The target was NADH-quinone oxidoreductase subunit C from Bacteroidota.

Target sequence: MDNEALKQQITSWEPAAELVEEGSQFLNVIVTPDQLSALAEKLRNEEAMDFDYMFCLTCVDYPEHFMMVYHLRSMKHKHEMVLKARIDDKENPTVDTLCNIWRTAEYHEREVYDLFGIKFNNHPDLRRILLDEDWKGYPLRKDYVDPVNMISY

Starting minibinder sequence: SDEALRIIRYLARDILMGTDEVIEQLYEEFVNLAQQFLENYKDASPEDKKEAKELYDKVVERYEKYLEENQ

All structures and effects on binding described here were predicted by computation, and none was measured in a laboratory.

## Mutant 1: E21K

The modelled interface after E21K was plausibly far less stable. In the starting design, Glu21 on the binder's second helix formed a salt bridge with the target's Lys84, and both leaned against and hydrogen-bonded to its Tyr62. The mutant had no reliable binding pose, perhaps because the reversed charge repelled Lys84. The starting design remained the parent, the best design so far and the basis for the next replacement.

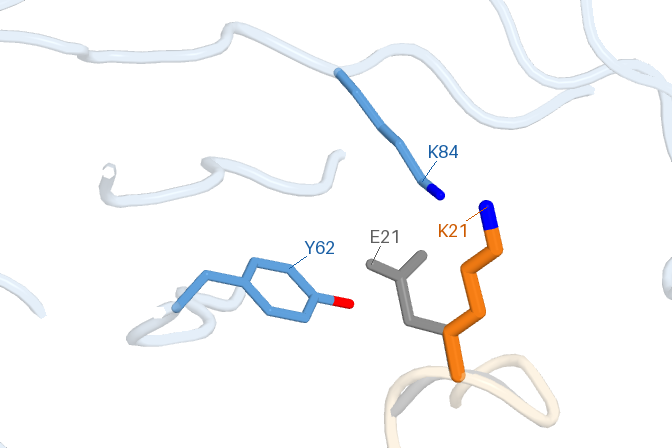
E21K overlaid on the parent's pose, with the old side chain in gray, the new one in orange, and target residues Tyr62 and Lys84 in blue. Dashes in these pictures mark polar contacts in a single prediction; the discussion ignores those that don't recur across predictions.

## Mutant 2: R6Y

Introducing R6Y into the binder sharply decreased its predicted affinity. Arg6, on the first helix, had rested against the target's Leu130 and hydrogen-bonded to its backbone. With tyrosine, the binder could not be placed with confidence. A stiff aromatic ring may have been unable to reach that backbone as the long, flexible arginine did. Arg6 stayed.

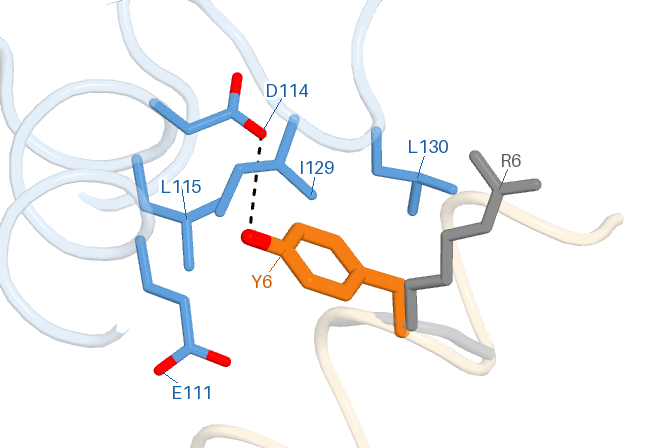
R6Y with target residues Glu111, Asp114, Leu115, Ile129 and Leu130.

## Mutant 3: V22Q

When V22Q was introduced, the prediction was much looser binding. Val22, on the binder's second helix, had nestled against the target's Thr58, whereas the mutant found no convincing fit. Glutamine was probably too long or too polar for a space that suited a compact hydrophobic side chain, and it was dropped.

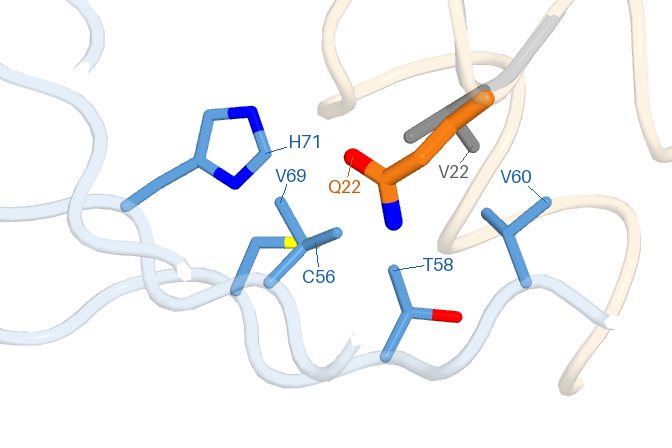
V22Q overlaid on the parent's pose, with target residues Cys56, Thr58, Val60, Val69 and His71.

## Mutant 4: Y10W

In the Y10W mutant, the computed interaction with the target was weakened. Tyr10, on the first helix, had hydrogen-bonded to the target's Thr58 while sitting among its Glu111, Leu115, Phe116, Leu130 and Leu140. Tryptophan touched all the same residues but hydrogen-bonded to Glu111 instead. This suggested that the largely hydrophobic pocket preferred tyrosine's size or the position of its hydroxyl. Tyr10 was retained.

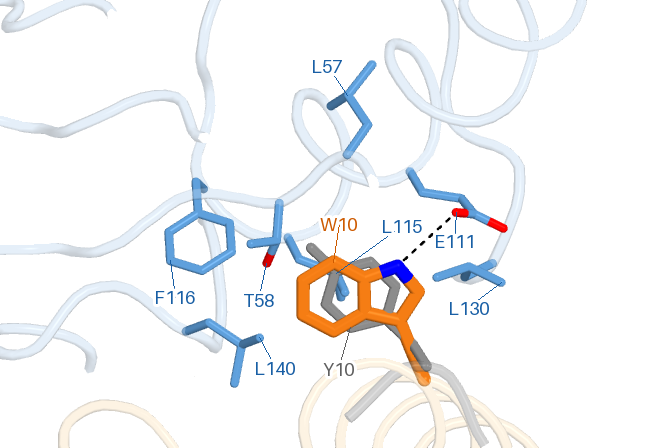
Y10W among target residues including Thr58, Glu111, Leu115, Phe116, Leu130 and Leu140.

## Mutant 5: R13H

For the R13H mutant, predicted affinity fell far below the parent's. Arg13, on the first helix, had formed a salt bridge with the target's Glu111. Histidine is shorter and mostly uncharged at neutral pH, so it probably could not maintain that pairing. No dependable pose emerged, and the parent stood.

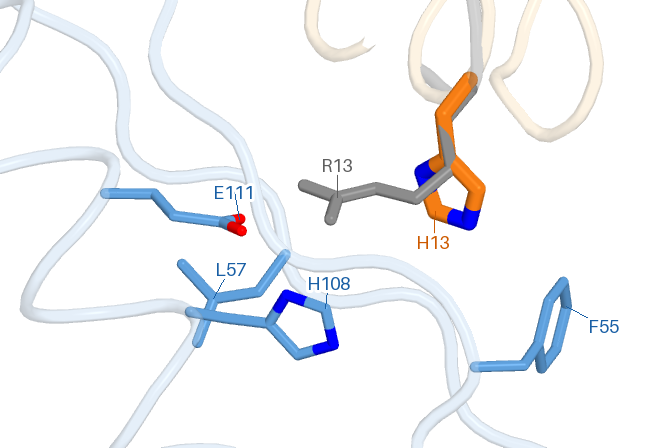
R13H with target residues Phe55, Leu57, His108 and Glu111.

## Mutant 6: R13L

After R13L, the predicted interface was plausibly much less stable. Leucine offered hydrophobic bulk but neither a charge nor a side-chain hydrogen bond for the target's Glu111, and the binder's placement became uncertain. Nonpolar packing apparently could not substitute for the salt bridge, so arginine stayed.

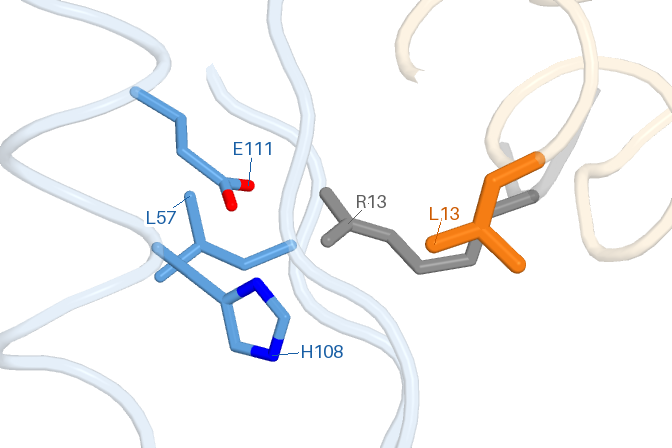
R13L with target residues Leu57, His108 and Glu111.

## Mutant 7: Q36M

Introducing Q36M greatly decreased the binder's computed affinity. Gln36, on the second helix, had only grazed the target's Tyr153, yet exchanging its polar amide for methionine's thioether left no trustworthy pose. So faint a contact did not explain so large a loss. The replacement was discarded.

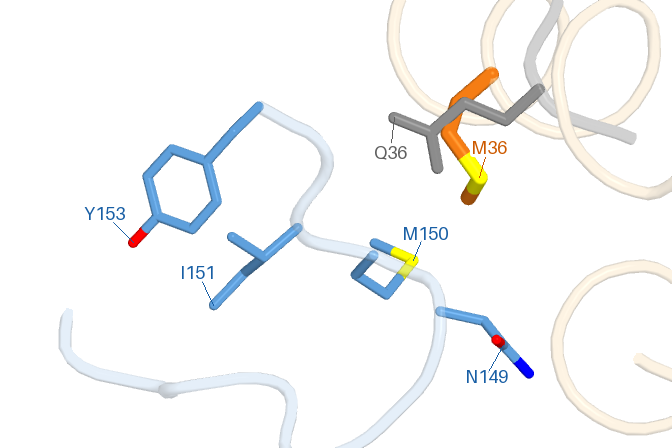
Q36M with target residues Asn149, Met150, Ile151 and Tyr153.

## Mutant 8: N40Y

With N40Y introduced, the prediction showed far looser binding. Asn40, at the end of the binder's second helix, had lain against the target's Tyr153. Tyrosine rings can stack, but this mutant had no well-defined position on the target. The rigid ring may have been hard to accommodate, and the parent was unchanged.

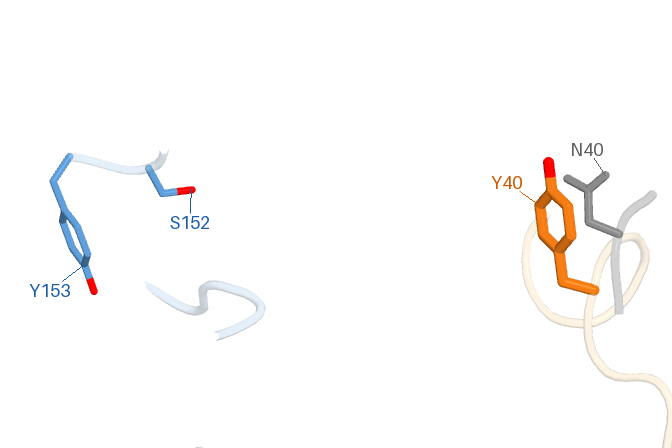
N40Y with target residues Ser152 and Tyr153.

## Mutant 9: N40K

In the N40K mutant, the predicted interaction was strengthened. Lys40 only brushed the target's Tyr153, where asparagine had packed against it, but the binder's neighboring loop residue Tyr41 now settled onto Tyr153. A flexible side chain that is comfortable in water may have made room for that aromatic contact. This mutant became the parent.

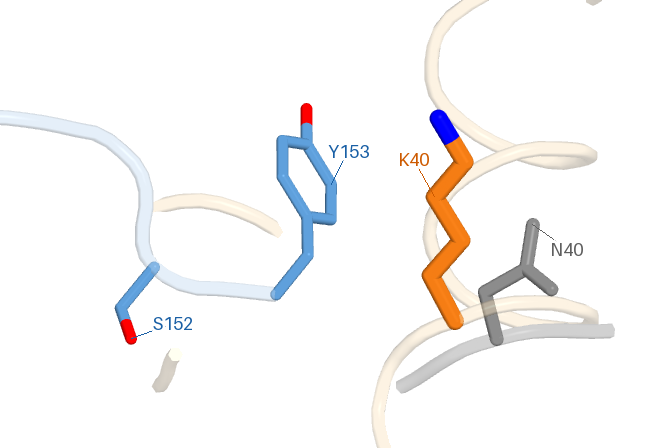
N40K with target residues Ser152 and Tyr153.

## Mutant 10: R6K

For the R6K mutant, computed affinity stayed about level with the new parent's. Like arginine, lysine lay against the target's Leu130 and hydrogen-bonded to its backbone, suggesting that either long, positive side chain could serve. Elsewhere, the binder's Ile7 gained contact with the target's Leu140, while binder Tyr41 lost its packing against target Tyr153. With no clear advantage, R6K was not kept.

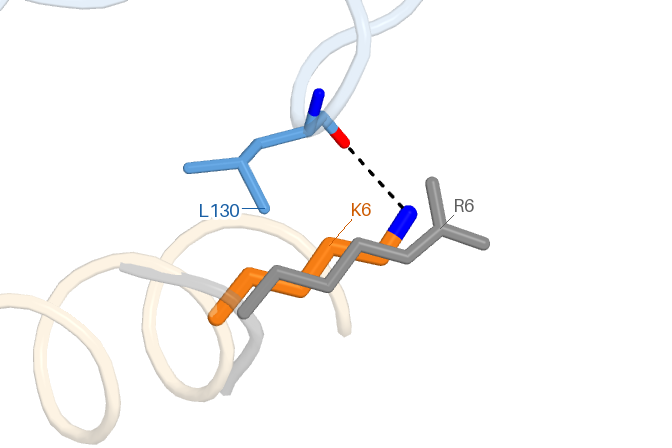
R6K beside the target's Leu130.

## Mutant 11: Q25E

The modelled interface after Q25E was plausibly far less stable. Gln25, on the second helix, had touched the target's Val60 and Tyr62 and hydrogen-bonded to its Lys142. Glutamate did not pair with that lysine: the binder shifted, leaving Glu25 just within reach of the target's Arg103.

Binder residues Ile7 and Tyr10 lost their packing against target Leu131 and Leu130 respectively, and the backbone hydrogen bond from binder Thr19 to target His71 disappeared. The cost of partly burying a charge was one possible cause. Gln25 stayed.

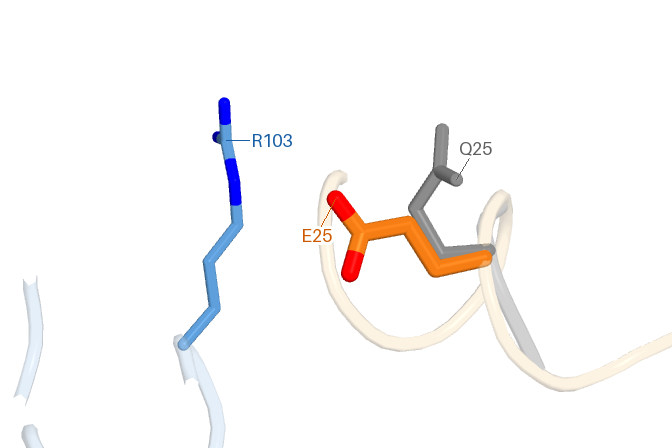
Q25E with the target's Arg103, the parent overlaid on the mutant's pose.

## Mutant 12: R13S

Introducing R13S steeply decreased predicted affinity. Serine, small and neutral, could not reproduce arginine's salt bridge to the target's Glu111, and the complex had no credible arrangement. Together with histidine and leucine, it pointed to a need for reach and positive charge at this position. Arg13 was kept.

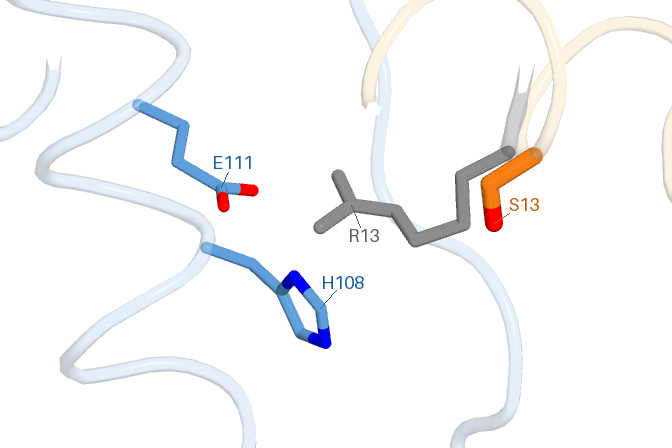
R13S with target residues His108 and Glu111.

## Mutant 13: R6A

When R6A was introduced, modelled binding became much looser. Alanine's methyl group could not supply the hydrogen bond to the backbone of the target's Leu130, and the binder's pose was left in doubt. Since lysine had been tolerated and tyrosine had not, the site appeared to favor a long, flexible, positive donor. Alanine was rejected.

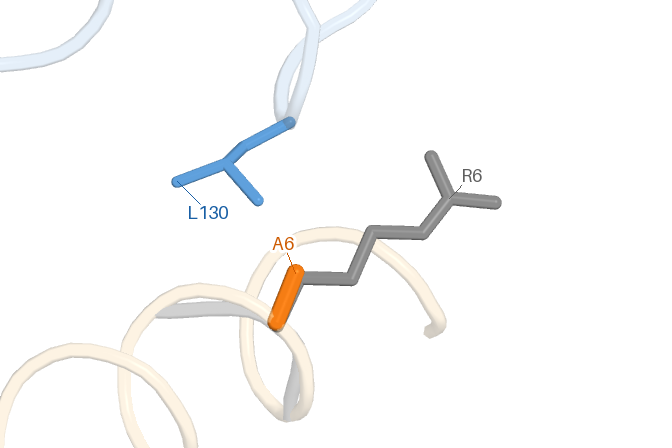
R6A beside the target's Leu130.

## Mutant 14: D14I

In the D14I mutant, the computed interaction was strengthened. Asp14, on the first helix, had both touched and hydrogen-bonded to the target's Thr58, and isoleucine kept only the packing. The binder's Ile7 gained contact with target Met150, and its Gln36 and Tyr41 with target Ile151. Meanwhile, binder Tyr10 lost contact with target Phe116, and binder Thr19 lost its backbone hydrogen bond to target His71.

Stripping water from aspartate is costly, so a hydrophobic side chain may have suited this spot better even without a hydrogen bond. D14I joined N40K in the parent.

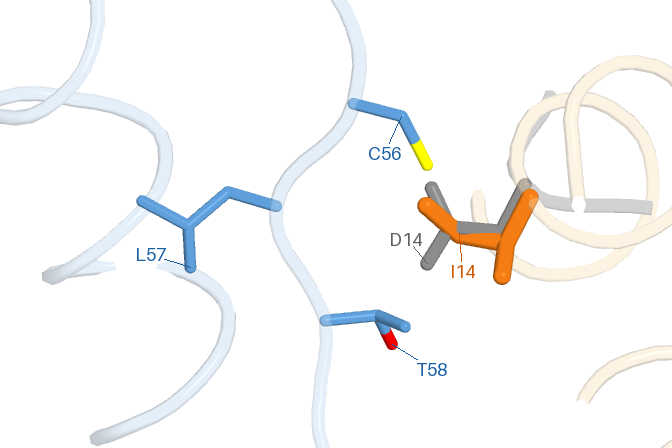
D14I with target residues Cys56, Leu57 and Thr58.

## Mutant 15: E21N

For the E21N mutant, predicted affinity stayed roughly level with the parent's. Asparagine gave up the hydrogen bond to the target's Tyr62 and the salt bridge to its Lys84, which it now only skimmed. New packing of binder Val22 against target Val69, and binder Glu29 against target Leu140, may have compensated. The salt bridge thus seemed dispensable in this parent, hinting that E21K had suffered mainly from its positive charge. Glu21 remained.

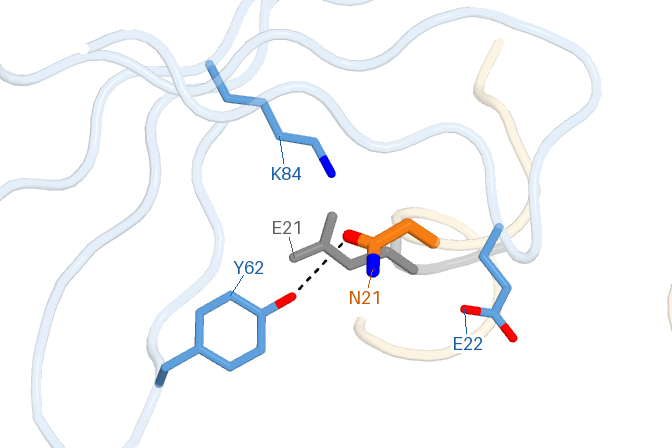
E21N with target residues Glu22, Tyr62 and Lys84.

## Mutant 16: R6K with Ile14

The computed interface after R6K, now in the parent carrying D14I, was plausibly about as stable as before. Lysine again preserved the packing and backbone hydrogen bond at the target's Leu130. Binder Thr19 regained its backbone hydrogen bond to target His71 and binder Glu29 met target Leu140, while binder Gln36 and Tyr41 lost their packing against target Ile151. These changes apparently balanced out, and Arg6 stayed.

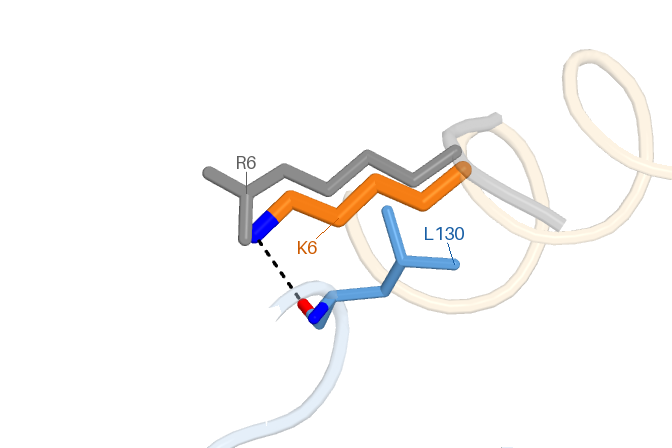
R6K beside the target's Leu130.

## Mutant 17: E29W

Introducing E29W decreased the binder's predicted affinity. Glu29, on the second helix, had made only glancing contact with the target's Leu140 and Lys142. Tryptophan pressed against Leu140, and binder Leu33 reached target Met150, but binder Ile7 lost its contact with target Pro139. The large ring may have added packing at the expense of the first helix's fit. It was not carried forward.

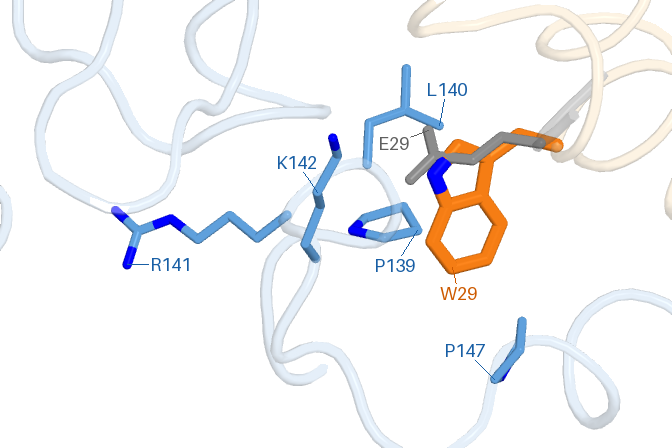
E29W with target residues Pro139, Leu140, Arg141, Lys142 and Pro147.

## Mutant 18: G18V

With G18V introduced, the prediction was tighter binding. Gly18, in the loop between the binder's first and second helices, had scarcely reached the target's His71, whereas valine packed against it. Binder Thr19 traded its packing on His71 for target Phe26, binder Asp20 formed a salt bridge with target Lys84, and binder Val22 met target Val69, although binder Glu21 lost its hydrogen bond to target Tyr62.

Valine probably filled space that glycine had left empty, and may also have steadied the loop. The replacement was kept.

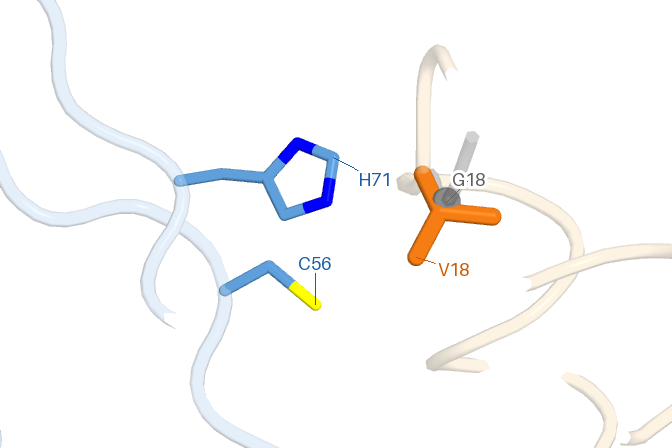
G18V with target residues Cys56 and His71.

## The resulting design

The best design overall combined D14I, G18V and N40K. It was predicted to bind far better than the starting design, and its interface was modelled with confidence.

Final sequence: SDEALRIIRYLARIILMVTDEVIEQLYEEFVNLAQQFLEKYKDASPEDKKEAKELYDKVVERYEKYLEENQ

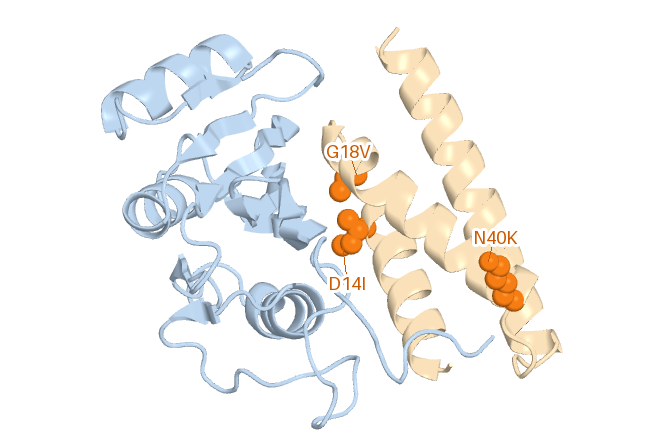
The whole final complex, with the target in pale blue, the binder in pale orange, and the side chains from D14I, G18V and N40K as orange spheres.

## What this target wants from a binder

The predictions favored a first helix that combined hydrophobic packing with well-placed polar groups. Position 6 needed a long, positive side chain, arginine or lysine, to reach the backbone of the target's Leu130. Position 10 preferred tyrosine to tryptophan, with its ring among target leucines and a hydrogen bond to target Thr58. Position 13 favored arginine, paired with target Glu111, over every alternative tried. The binder's Ile7, Leu11 and Met17 supplied further packing, though they were never varied.

Predicted gains came from branched hydrophobic side chains at the end of that helix and in the following loop: isoleucine at 14 against the target's Cys56 and Thr58, and valine at 18 against its His71. On the second helix, the predictions favored glutamate or neutral asparagine at 21, compact valine at 22, glutamine at 25 and 36, and flexible lysine at 40 near the target's Tyr153.

They argued against alanine or tyrosine at binder position 6, losing the charge at 13, a positive charge at 21, a longer polar side chain at 22, a negative charge at 25 and methionine at 36. Extra bulk alone was no advantage either: new or larger aromatic rings at 6, 10, 29 and 40 all lowered predicted affinity.